User: The target is cell division protein SepF, from unclassified Candidatus Altiarchaeales.

Target sequence: MGVLDIFSGGKPGREEEIDINEFLEGISHVDEDTAKAWVEVMKLERAEDVDSITSKLEANNIVVIDISPMLKNKEGIKKSVMELKKVCLEIDGDIGRVSSHQIIAVPEGMRVRKS

Starting minibinder: SSSIADNIKSLRARYDEDKDGNDELTFTVTYKSGKKAEVTFIFEPEKKDKDGKKKEPKILGIDFSFSDDGDFTLLLVLALNFFLAFLSKRN

Predicted starting complex, target first:
Amino acid sequence: MGVLDIFSGGKPGREEEIDINEFLEGISHVDEDTAKAWVEVMKLERAEDVDSITSKLEANNIVVIDISPMLKNKEGIKKSVMELKKVCLEIDGDIGRVSSHQIIAVPEGMRVRKS
Amino acid sequence: SSSIADNIKSLRARYDEDKDGNDELTFTVTYKSGKKAEVTFIFEPEKKDKDGKKKEPKILGIDFSFSDDGDFTLLLVLALNFFLAFLSKRN
């Protein structure tokens, strides 16, 4: 079963509307403990949270980081983001800005492409 | 959950193939406010090698077309977790 089986016979360029409730139900049916990776949502509330984020990246997870708890601490944000950039470089992953409040960090072999 | 559905008007998905033969899955959410967010996952096509069957597609990247809103996180989490769990189940 390939990626194309997710959509109606894999016809390129064809957009399909997904029933939101069926989508959410489908997620609950496939969230077995055999998943190799997850997208984690984590908050950056203090400097030590970088260690927790790093652990998730090393476990091959994508991490969406909510920096809104530290918006009033620009120095702390800069320091933590610099550490996250260093981690991502070391593991051959990537990091990118998603919004004014959110950063995405991806594990080894992935890139954040922003056109 | 009902809180997830409260802000979303519709969710759409589209498969595409880029010039290099990589698969692209694009999820587009339209919020009840009328705003839209879009995320595209790019990954290598399924390698149907002999019986190597384990051909876990490699995710090459993630592309965004939406710049600011808290609701983007929900779409990204749901779509990615569904996709990643789905891929894991195929192996």
């Amino acid at each position: 079963m390939g990626v194309l089986d997710i959509f109606s016979g894999g016809k390129p360029g064809r957009e399909e509307e997904i029933d939101i409730n069926e989508f959410l139900e489908g997620i609950s049916h496939v969230d077995e403990d055999t998943a190799k990776a997850w997208v984690e949502v984590m908050k950056l509330e203090r400097a030590e949270d970088v260690d927790s984020i790093t652990s998730k990246l090393e476990a091959n997870n994508i991490v969406v980081i909510d920096i809104s708890p530290m918006l009033k601490n620009k120095e702390g944000i800069k320091k933590s983001v610099m550490e996250l950039k260093k981690v991502c470089l070391e593991i051959d992953g990537d990091i990118g800005r998603v919004s004014s409040h959110q950063i995405i960090a991806v594990p080894e072999g992935m890139r954040v492409r922003k056109s | 959950s009902s809180s997830i559905a409260d802000n979303i008007k519709s969710l759409r998905a589209r498969y595409d193939e880029d010039k290099d033969g990589n698969d692209e899955l694009t999820f587009t959410v339209t919020y009840k406010s009328g705003k839209k967010a879009e995320v595209t996952f790019i990954f290598e096509p399924e390698k149907k090698d002999k019986d190597g069957k384990k051909k876990e597609p490699k995710i090459l990247g993630i592309d965004f077309s939406f710049s600011d809103d808290g609701d983007f996180t929900l779409l990204l989490v749901l779509a990615l977790n569904f996709f990643l769990a789905f891929l894991s189940k195929r192996n």

All structures and binding effects discussed here are predictions, and none has been measured.

What does the binder mutation S67H do?

Model: It is predicted to leave binding about the same. Position 67 lies in a loop, where neither serine nor histidine keeps hold of the target. A few contacts fade elsewhere, including that of binder Phe86 with target Ile6, at no evident cost. Ser67 stays.

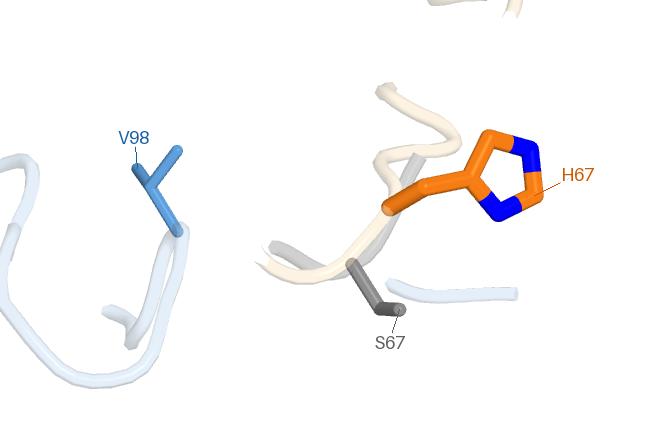
S67H near target Val98, with the old side chain in gray, the new one in orange and target residues in blue. Only one of the repeated predictions is pictured each time, with dashes for its possible hydrogen bonds; a bond that most other predictions lack is treated as absent in the text.

User: How about D69E together with F82Y?

Model: This variant is more likely to bind, by the model. In the binder's loop, Asp69 only grazes target Ser99, whereas the longer Glu69 rests against it and hydrogen-bonds to Ser100 and His101. On the binder's helix, Tyr82 keeps the phenylalanine's contact with target Phe23 but trades Gly26, Ile27 and Val30 for Phe7. Either mutation could be responsible, and both enter the parent sequence.

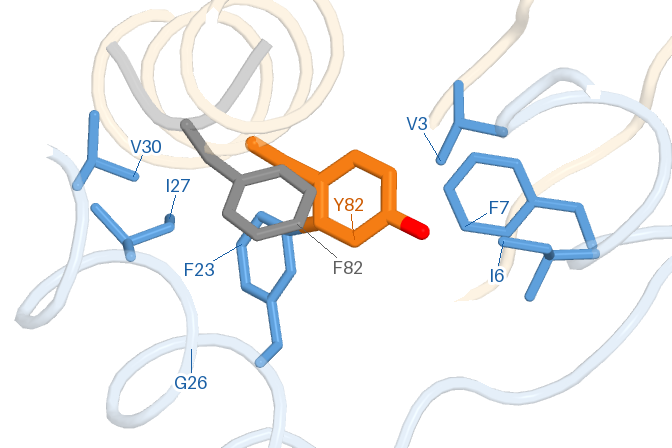
F82Y with target Phe7, Phe23, Ile27 and Val30.

User: What happens with A13H?

Model: The score barely moves. Ala13, in the binder's first strand, pairs its backbone with target Glu16 and touches Phe7 and Ile18. Histidine preserves all this and adds a hydrogen bond to the Phe7 backbone, but binder Asp16 loses its bond to target Gly13. These may cancel out, and alanine is retained.

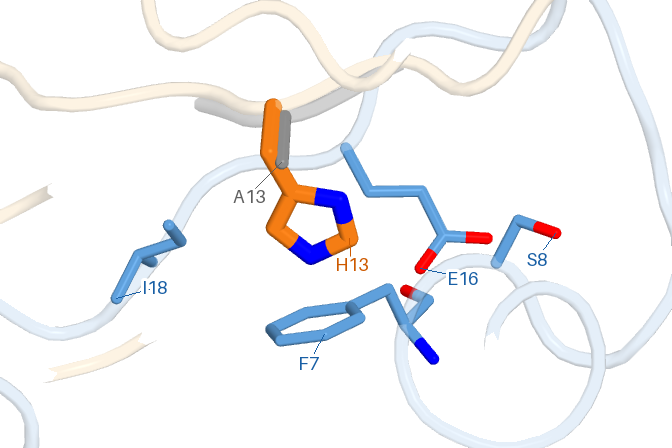
A13H beside target Phe7, Glu16 and Ile18.

User: And A13Y, L25Y and T73Q in combination?

Model: Their combined effect is computed to be neutral. Tyr13 keeps the strand pairing and lies against target Phe7, Glu16 and Ile18. Tyr25, in the second strand, gives up leucine's contact with target Phe7, while Gln73 on the helix loses threonine's contact with Val41 and hydrogen bond to Gln102. Gains elsewhere, such as binder Phe64 meeting target Ile104, may compensate. None is adopted.

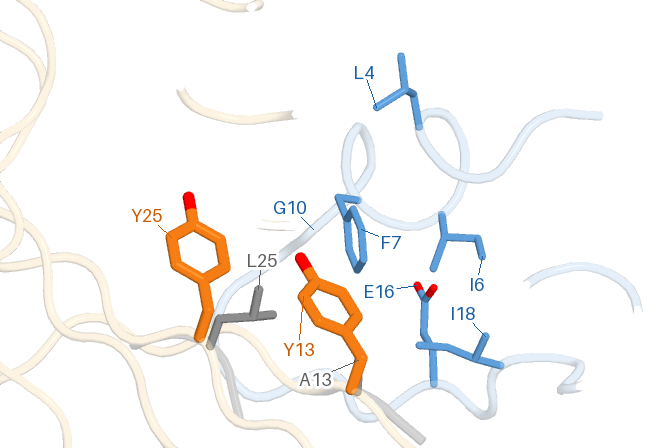
A13Y and L25Y around target Phe7, Glu16 and Ile18.

User: What comes of F27Y, L80Y and F86H?

Model: The variant is about as likely to bind as the parent sequence, by the model. In the second strand, Tyr27 exchanges target Phe7 for Phe23 while keeping Ile18. On the helix, Tyr80 leaves target Ile62, holds Val39, reaches Trp38 and hydrogen-bonds to the Ala37 backbone. His86 shifts from target Gly2 and Val3 to Ile6 and Phe7. This looks like a reshuffling of contacts, and the mutations are dropped.

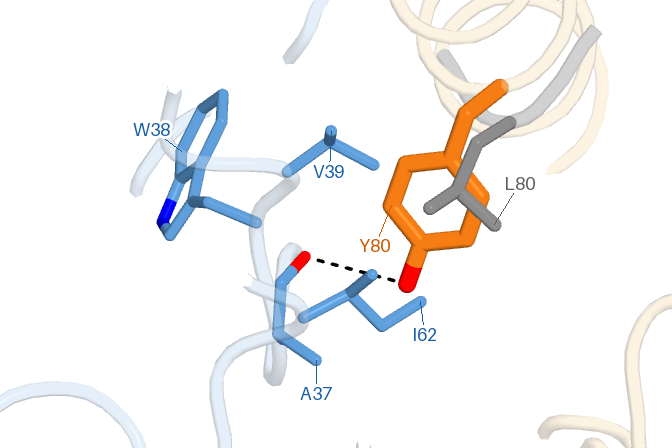
L80Y near target Ala37, Trp38, Val39 and Ile62.

User: How does E69I fare?

Model: It is predicted to impair binding. The model cannot place this variant reliably, so its contacts are unknown. Isoleucine cannot make the side-chain hydrogen bonds that binder Glu69 offers target Ser100 and His101, which suggests that this polar patch needs a polar partner. Glu69 remains.

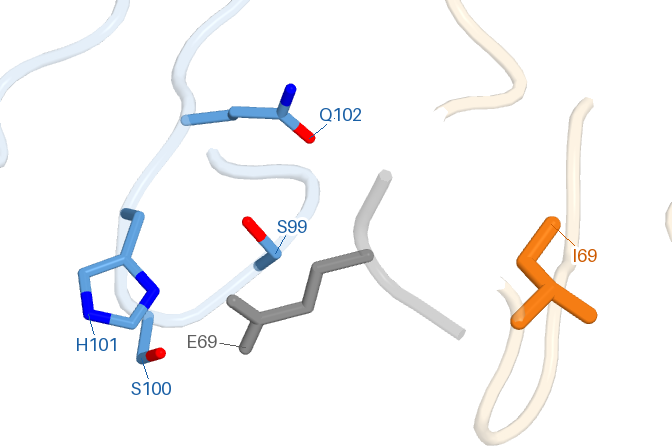
E69I overlaid on the parent's pose, beside target Ser99, Ser100 and His101.

User: What about D16Q?

Model: No real change in binding is predicted. Asp16, in the binder's first strand, hydrogen-bonds to the backbone of target Gly13, which glutamine merely brushes. That bond seems dispensable, but the mutation brings no advantage and is left out.

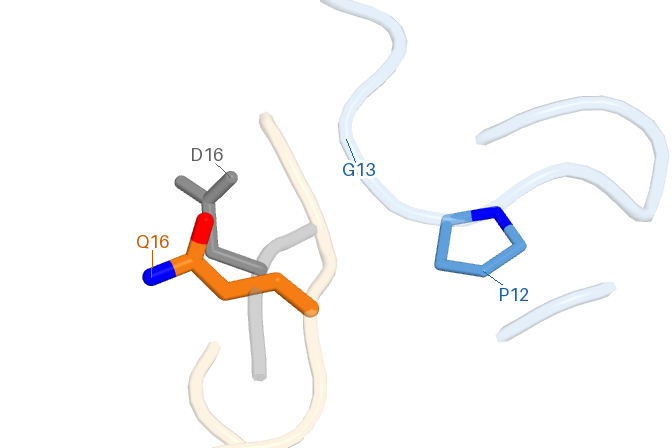
D16Q next to target Pro12 and Gly13.

User: Does N81Q make a difference?

Model: By the score, it is level with the parent sequence. Asn81 on the binder's helix leans on target Ile27 and Trp38, while the longer glutamine retains only a faint touch on Ile27. Those contacts may contribute little, or shifts elsewhere may offset their loss. Asn81 stays.

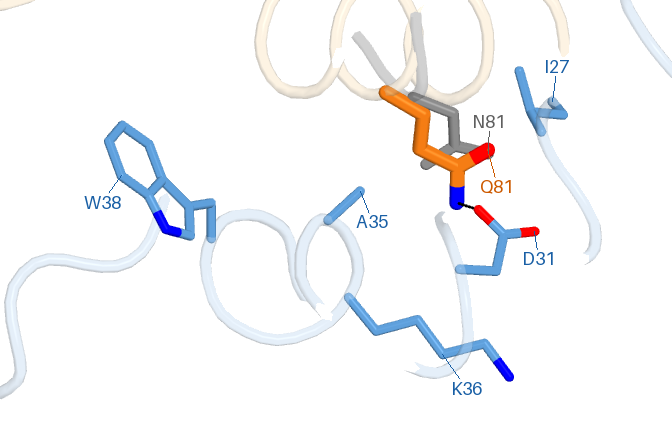
N81Q with target Ile27, Ala35 and Trp38.

User: What is the effect of L60T?

Model: It is computed to be neither favorable nor unfavorable. Leu60, in the binder's fourth strand, pairs its backbone with target Arg111, whereas threonine only skims Gly109, Met110 and Arg111. The rest of the strand may be enough to hold this edge in place. Leucine is kept.

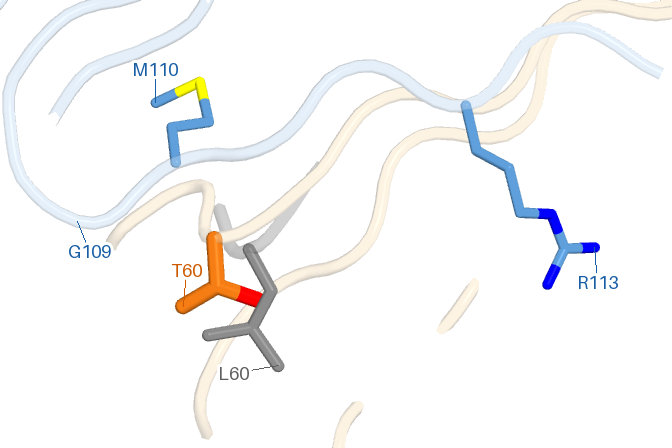
L60T near target Gly109, Met110 and Arg113.

User: And R12L?

Model: Predicted binding is essentially unchanged. Arg12, in the binder's first strand, lies along target Glu15, Glu16 and Glu17, forming a salt bridge with Glu17. Leucine touches only Glu17 and has no charge to pair with it. The bridge apparently adds little, as is common where water competes for the charges. The parent sequence keeps Arg12.

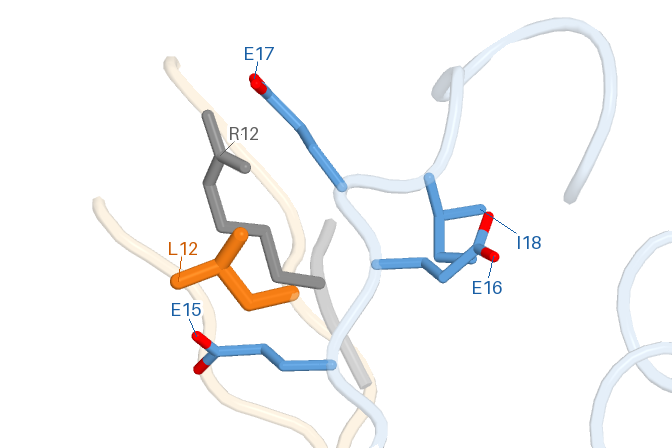
R12L facing target Glu15, Glu16 and Glu17.

User: What do D20N, G61E and N81E do together?

Model: They are predicted to improve binding greatly. Loop position 20 stays clear of the target as either residue. In the fourth strand, Gly61 hardly reaches target Arg111, but Glu61 lies against it and forms a salt bridge with Arg113. On the helix, Glu81 keeps target Ile27 and swaps Trp38 for Ala35, hydrogen-bonding to its backbone, while binder Ile59 picks up Trp38.

An acid suits those arginines, and replacing glycine may also steady the strand, though no single mutation can be credited. All three join the parent sequence.

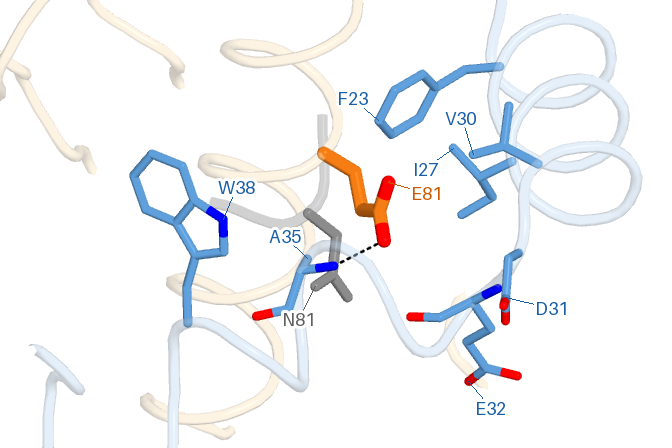
N81E among target Ile27, Ala35 and Trp38.

User: What does A13Y do alone on this parent sequence?

Model: The variant is inferior by the score. Tyr13 preserves alanine's pairing with target Glu16 and contact with Ile18, and adds a hydrogen bond to the Gly9 backbone, while binder Tyr15 loses target Lys11. The contacts don't readily explain the decline. Since histidine, and tyrosine in combination, were tolerated earlier, any cost of bulk seems to depend on context. Ala13 stays.

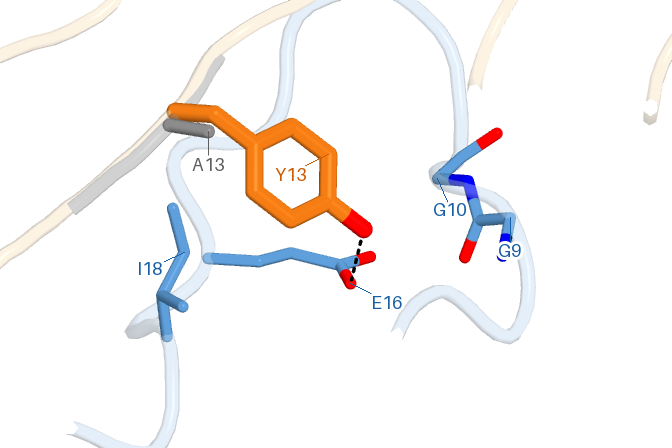
A13Y with target Gly9, Glu16 and Ile18.

User: How about F72W with F86E?

Model: This pair is computed to be strongly unfavorable. Phe72, on the binder's helix, nestles among target Val64, Val98 and Ile104. Tryptophan hydrogen-bonds to Val98 and Gln102 but loses Val64 and Ile104, so it may be too large for that hydrophobic patch. Position 86 has no lasting target contact before or after, though a charge there could disturb the binder itself. The blame cannot be divided, and both are discarded.

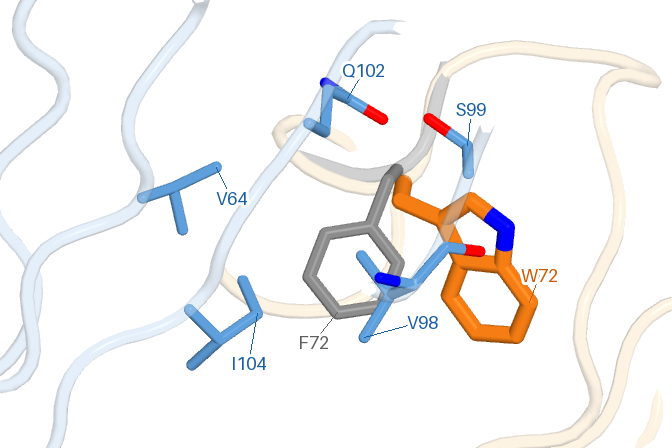
F72W with target Val64, Val98, Gln102 and Ile104.

User: What happens with S88A?

Model: The model finds it no more or less likely to bind. Ser88, late in the binder's helix, makes no persistent contact with the target in this parent sequence, and alanine just grazes target Leu4. The position seems peripheral, and serine remains.

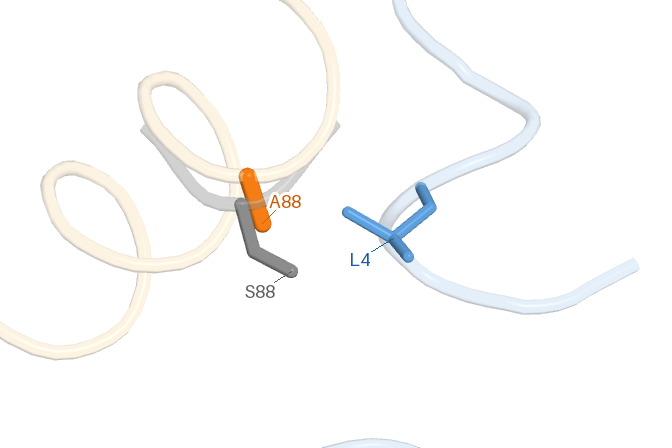
S88A near target Leu4.

User: And R12Q, I62M and T73A together?

Model: The variant is less likely to bind, by the model. Gln12 touches target Glu15 and Glu17, as arginine does. Met62 keeps the fourth strand's backbone bonds to target Arg111 and Arg113, but moves from Met110 to the target's Ile62 and Val112. Ala73 retains target Val41 and adds Val64.

Little contact is lost, so the cause is unclear. Leucine was tolerated at 12 and glutamine at 73, which casts some suspicion on replacing the strand-favoring isoleucine. None is carried forward.

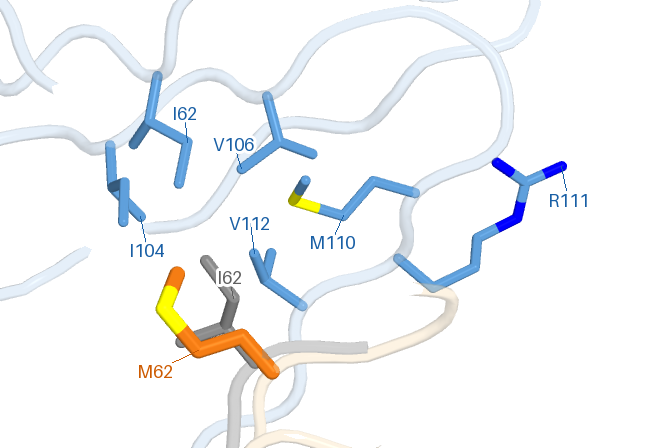
I62M amid target Ile62, Met110, Arg111 and Val112.

User: What does R14Y do?

Model: It is predicted to have little effect on binding. At this position in the binder's first strand, arginine and tyrosine both lie against target Gly13, Arg14 and Glu15. A positive charge appears unnecessary here, but the ring offers no gain, so the binder keeps its arginine.

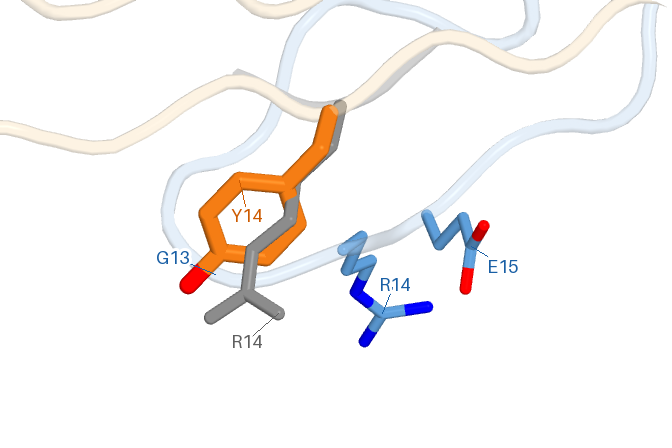
R14Y alongside target Gly13, Arg14 and Glu15.

User: What about Y82F?

Model: The mutation is computed to be unfavorable. Phe82 keeps tyrosine's contacts with target Ile18 and Phe23 and adds Phe7, but binder Phe72 loses target Val64. The hydroxyl has no evident hydrogen bond to the target, so it may act indirectly by positioning the helix. This suggests that F82Y contributed to the earlier gain, and Tyr82 is retained.

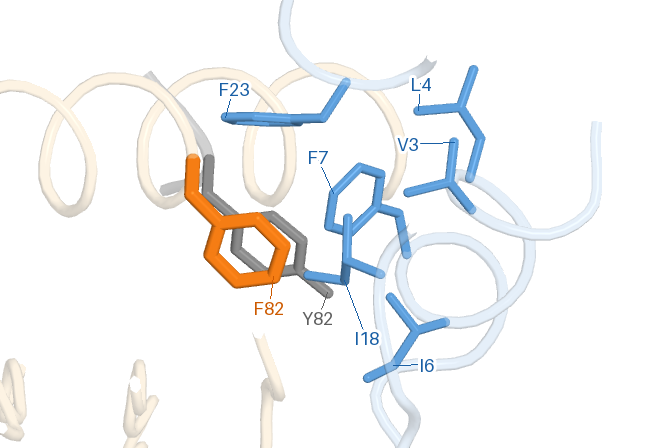
Y82F with target Phe7, Ile18 and Phe23.

User: How does S10K turn out?

Model: It is superior by the score. Ser10, in the binder's first strand, scarcely reaches target Glu17 and Ile20, whereas lysine settles against Glu17. Binder Ala13 and Tyr15 also gain target Phe7, and Tyr15 pairs its backbone with target Arg14. A long, positive side chain plausibly suits this acidic stretch, although no salt bridge appears. Lys10 enters the parent sequence.

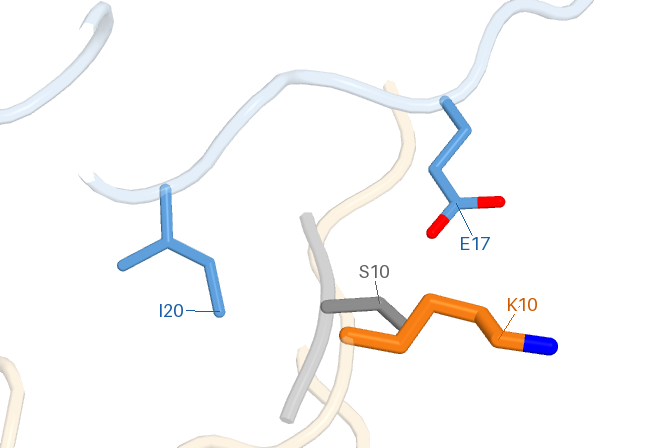
S10K beside target Glu17 and Ile20.

User: Which design is best overall, and what does this target want from a binder?

Model: The best carries S10K, D20N, G61E, D69E, N81E and F82Y. It is far more likely to bind than the starting design, by the model, and its interface is predicted with confidence.

Final sequence: SSSIADNIKKLRARYDEDKNGNDELTFTVTYKSGKKAEVTFIFEPEKKDKDGKKKEPKILEIDFSFSDEGDFTLLLVLALEYFLAFLSKRN

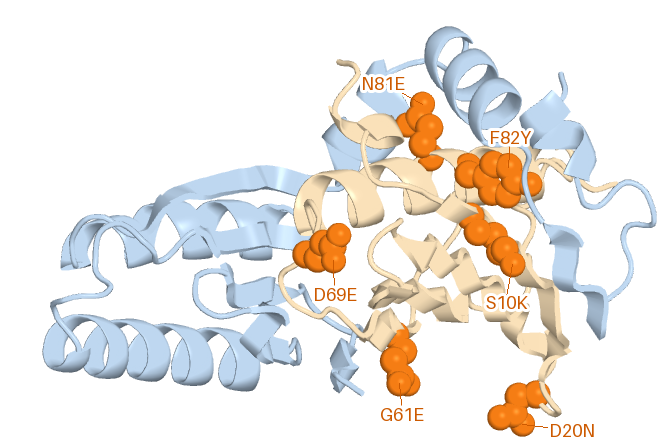
The final complex, with the target in pale blue, the binder in pale orange and side chains that differ from the start as orange spheres.

The predictions favor a binder that pairs with the target along two strands and fills the hydrophobic surfaces with its helix. Binder Leu11, Ala13 and Tyr15 make backbone bonds along target Gly13 to Ile18, with lysine preferred at 10 and alanine sufficient at 13. Binder residues 60 to 64 pair with target Arg111 to Ser115, where Glu61 and Asp63 complement Arg113, and Ile62 and Phe64 supply hydrophobic contact.

On the helix, the predictions favor Phe72 against target Val64, Val98 and Ile104, and tyrosine over phenylalanine at 82, by target Phe23. Glu81 belongs to the most successful combination, though its own share is unknown. Loop position 69 does better with glutamate than isoleucine, even though its hydrogen bonds do not persist in the final model.

The changes to avoid are isoleucine at 69, tyrosine at 13 in the later design, and the combinations F72W with F86E and R12Q with I62M and T73A. Binder positions 12, 14, 16, 60, 67 and 88 each tolerate the single substitution tried, with no predicted gain.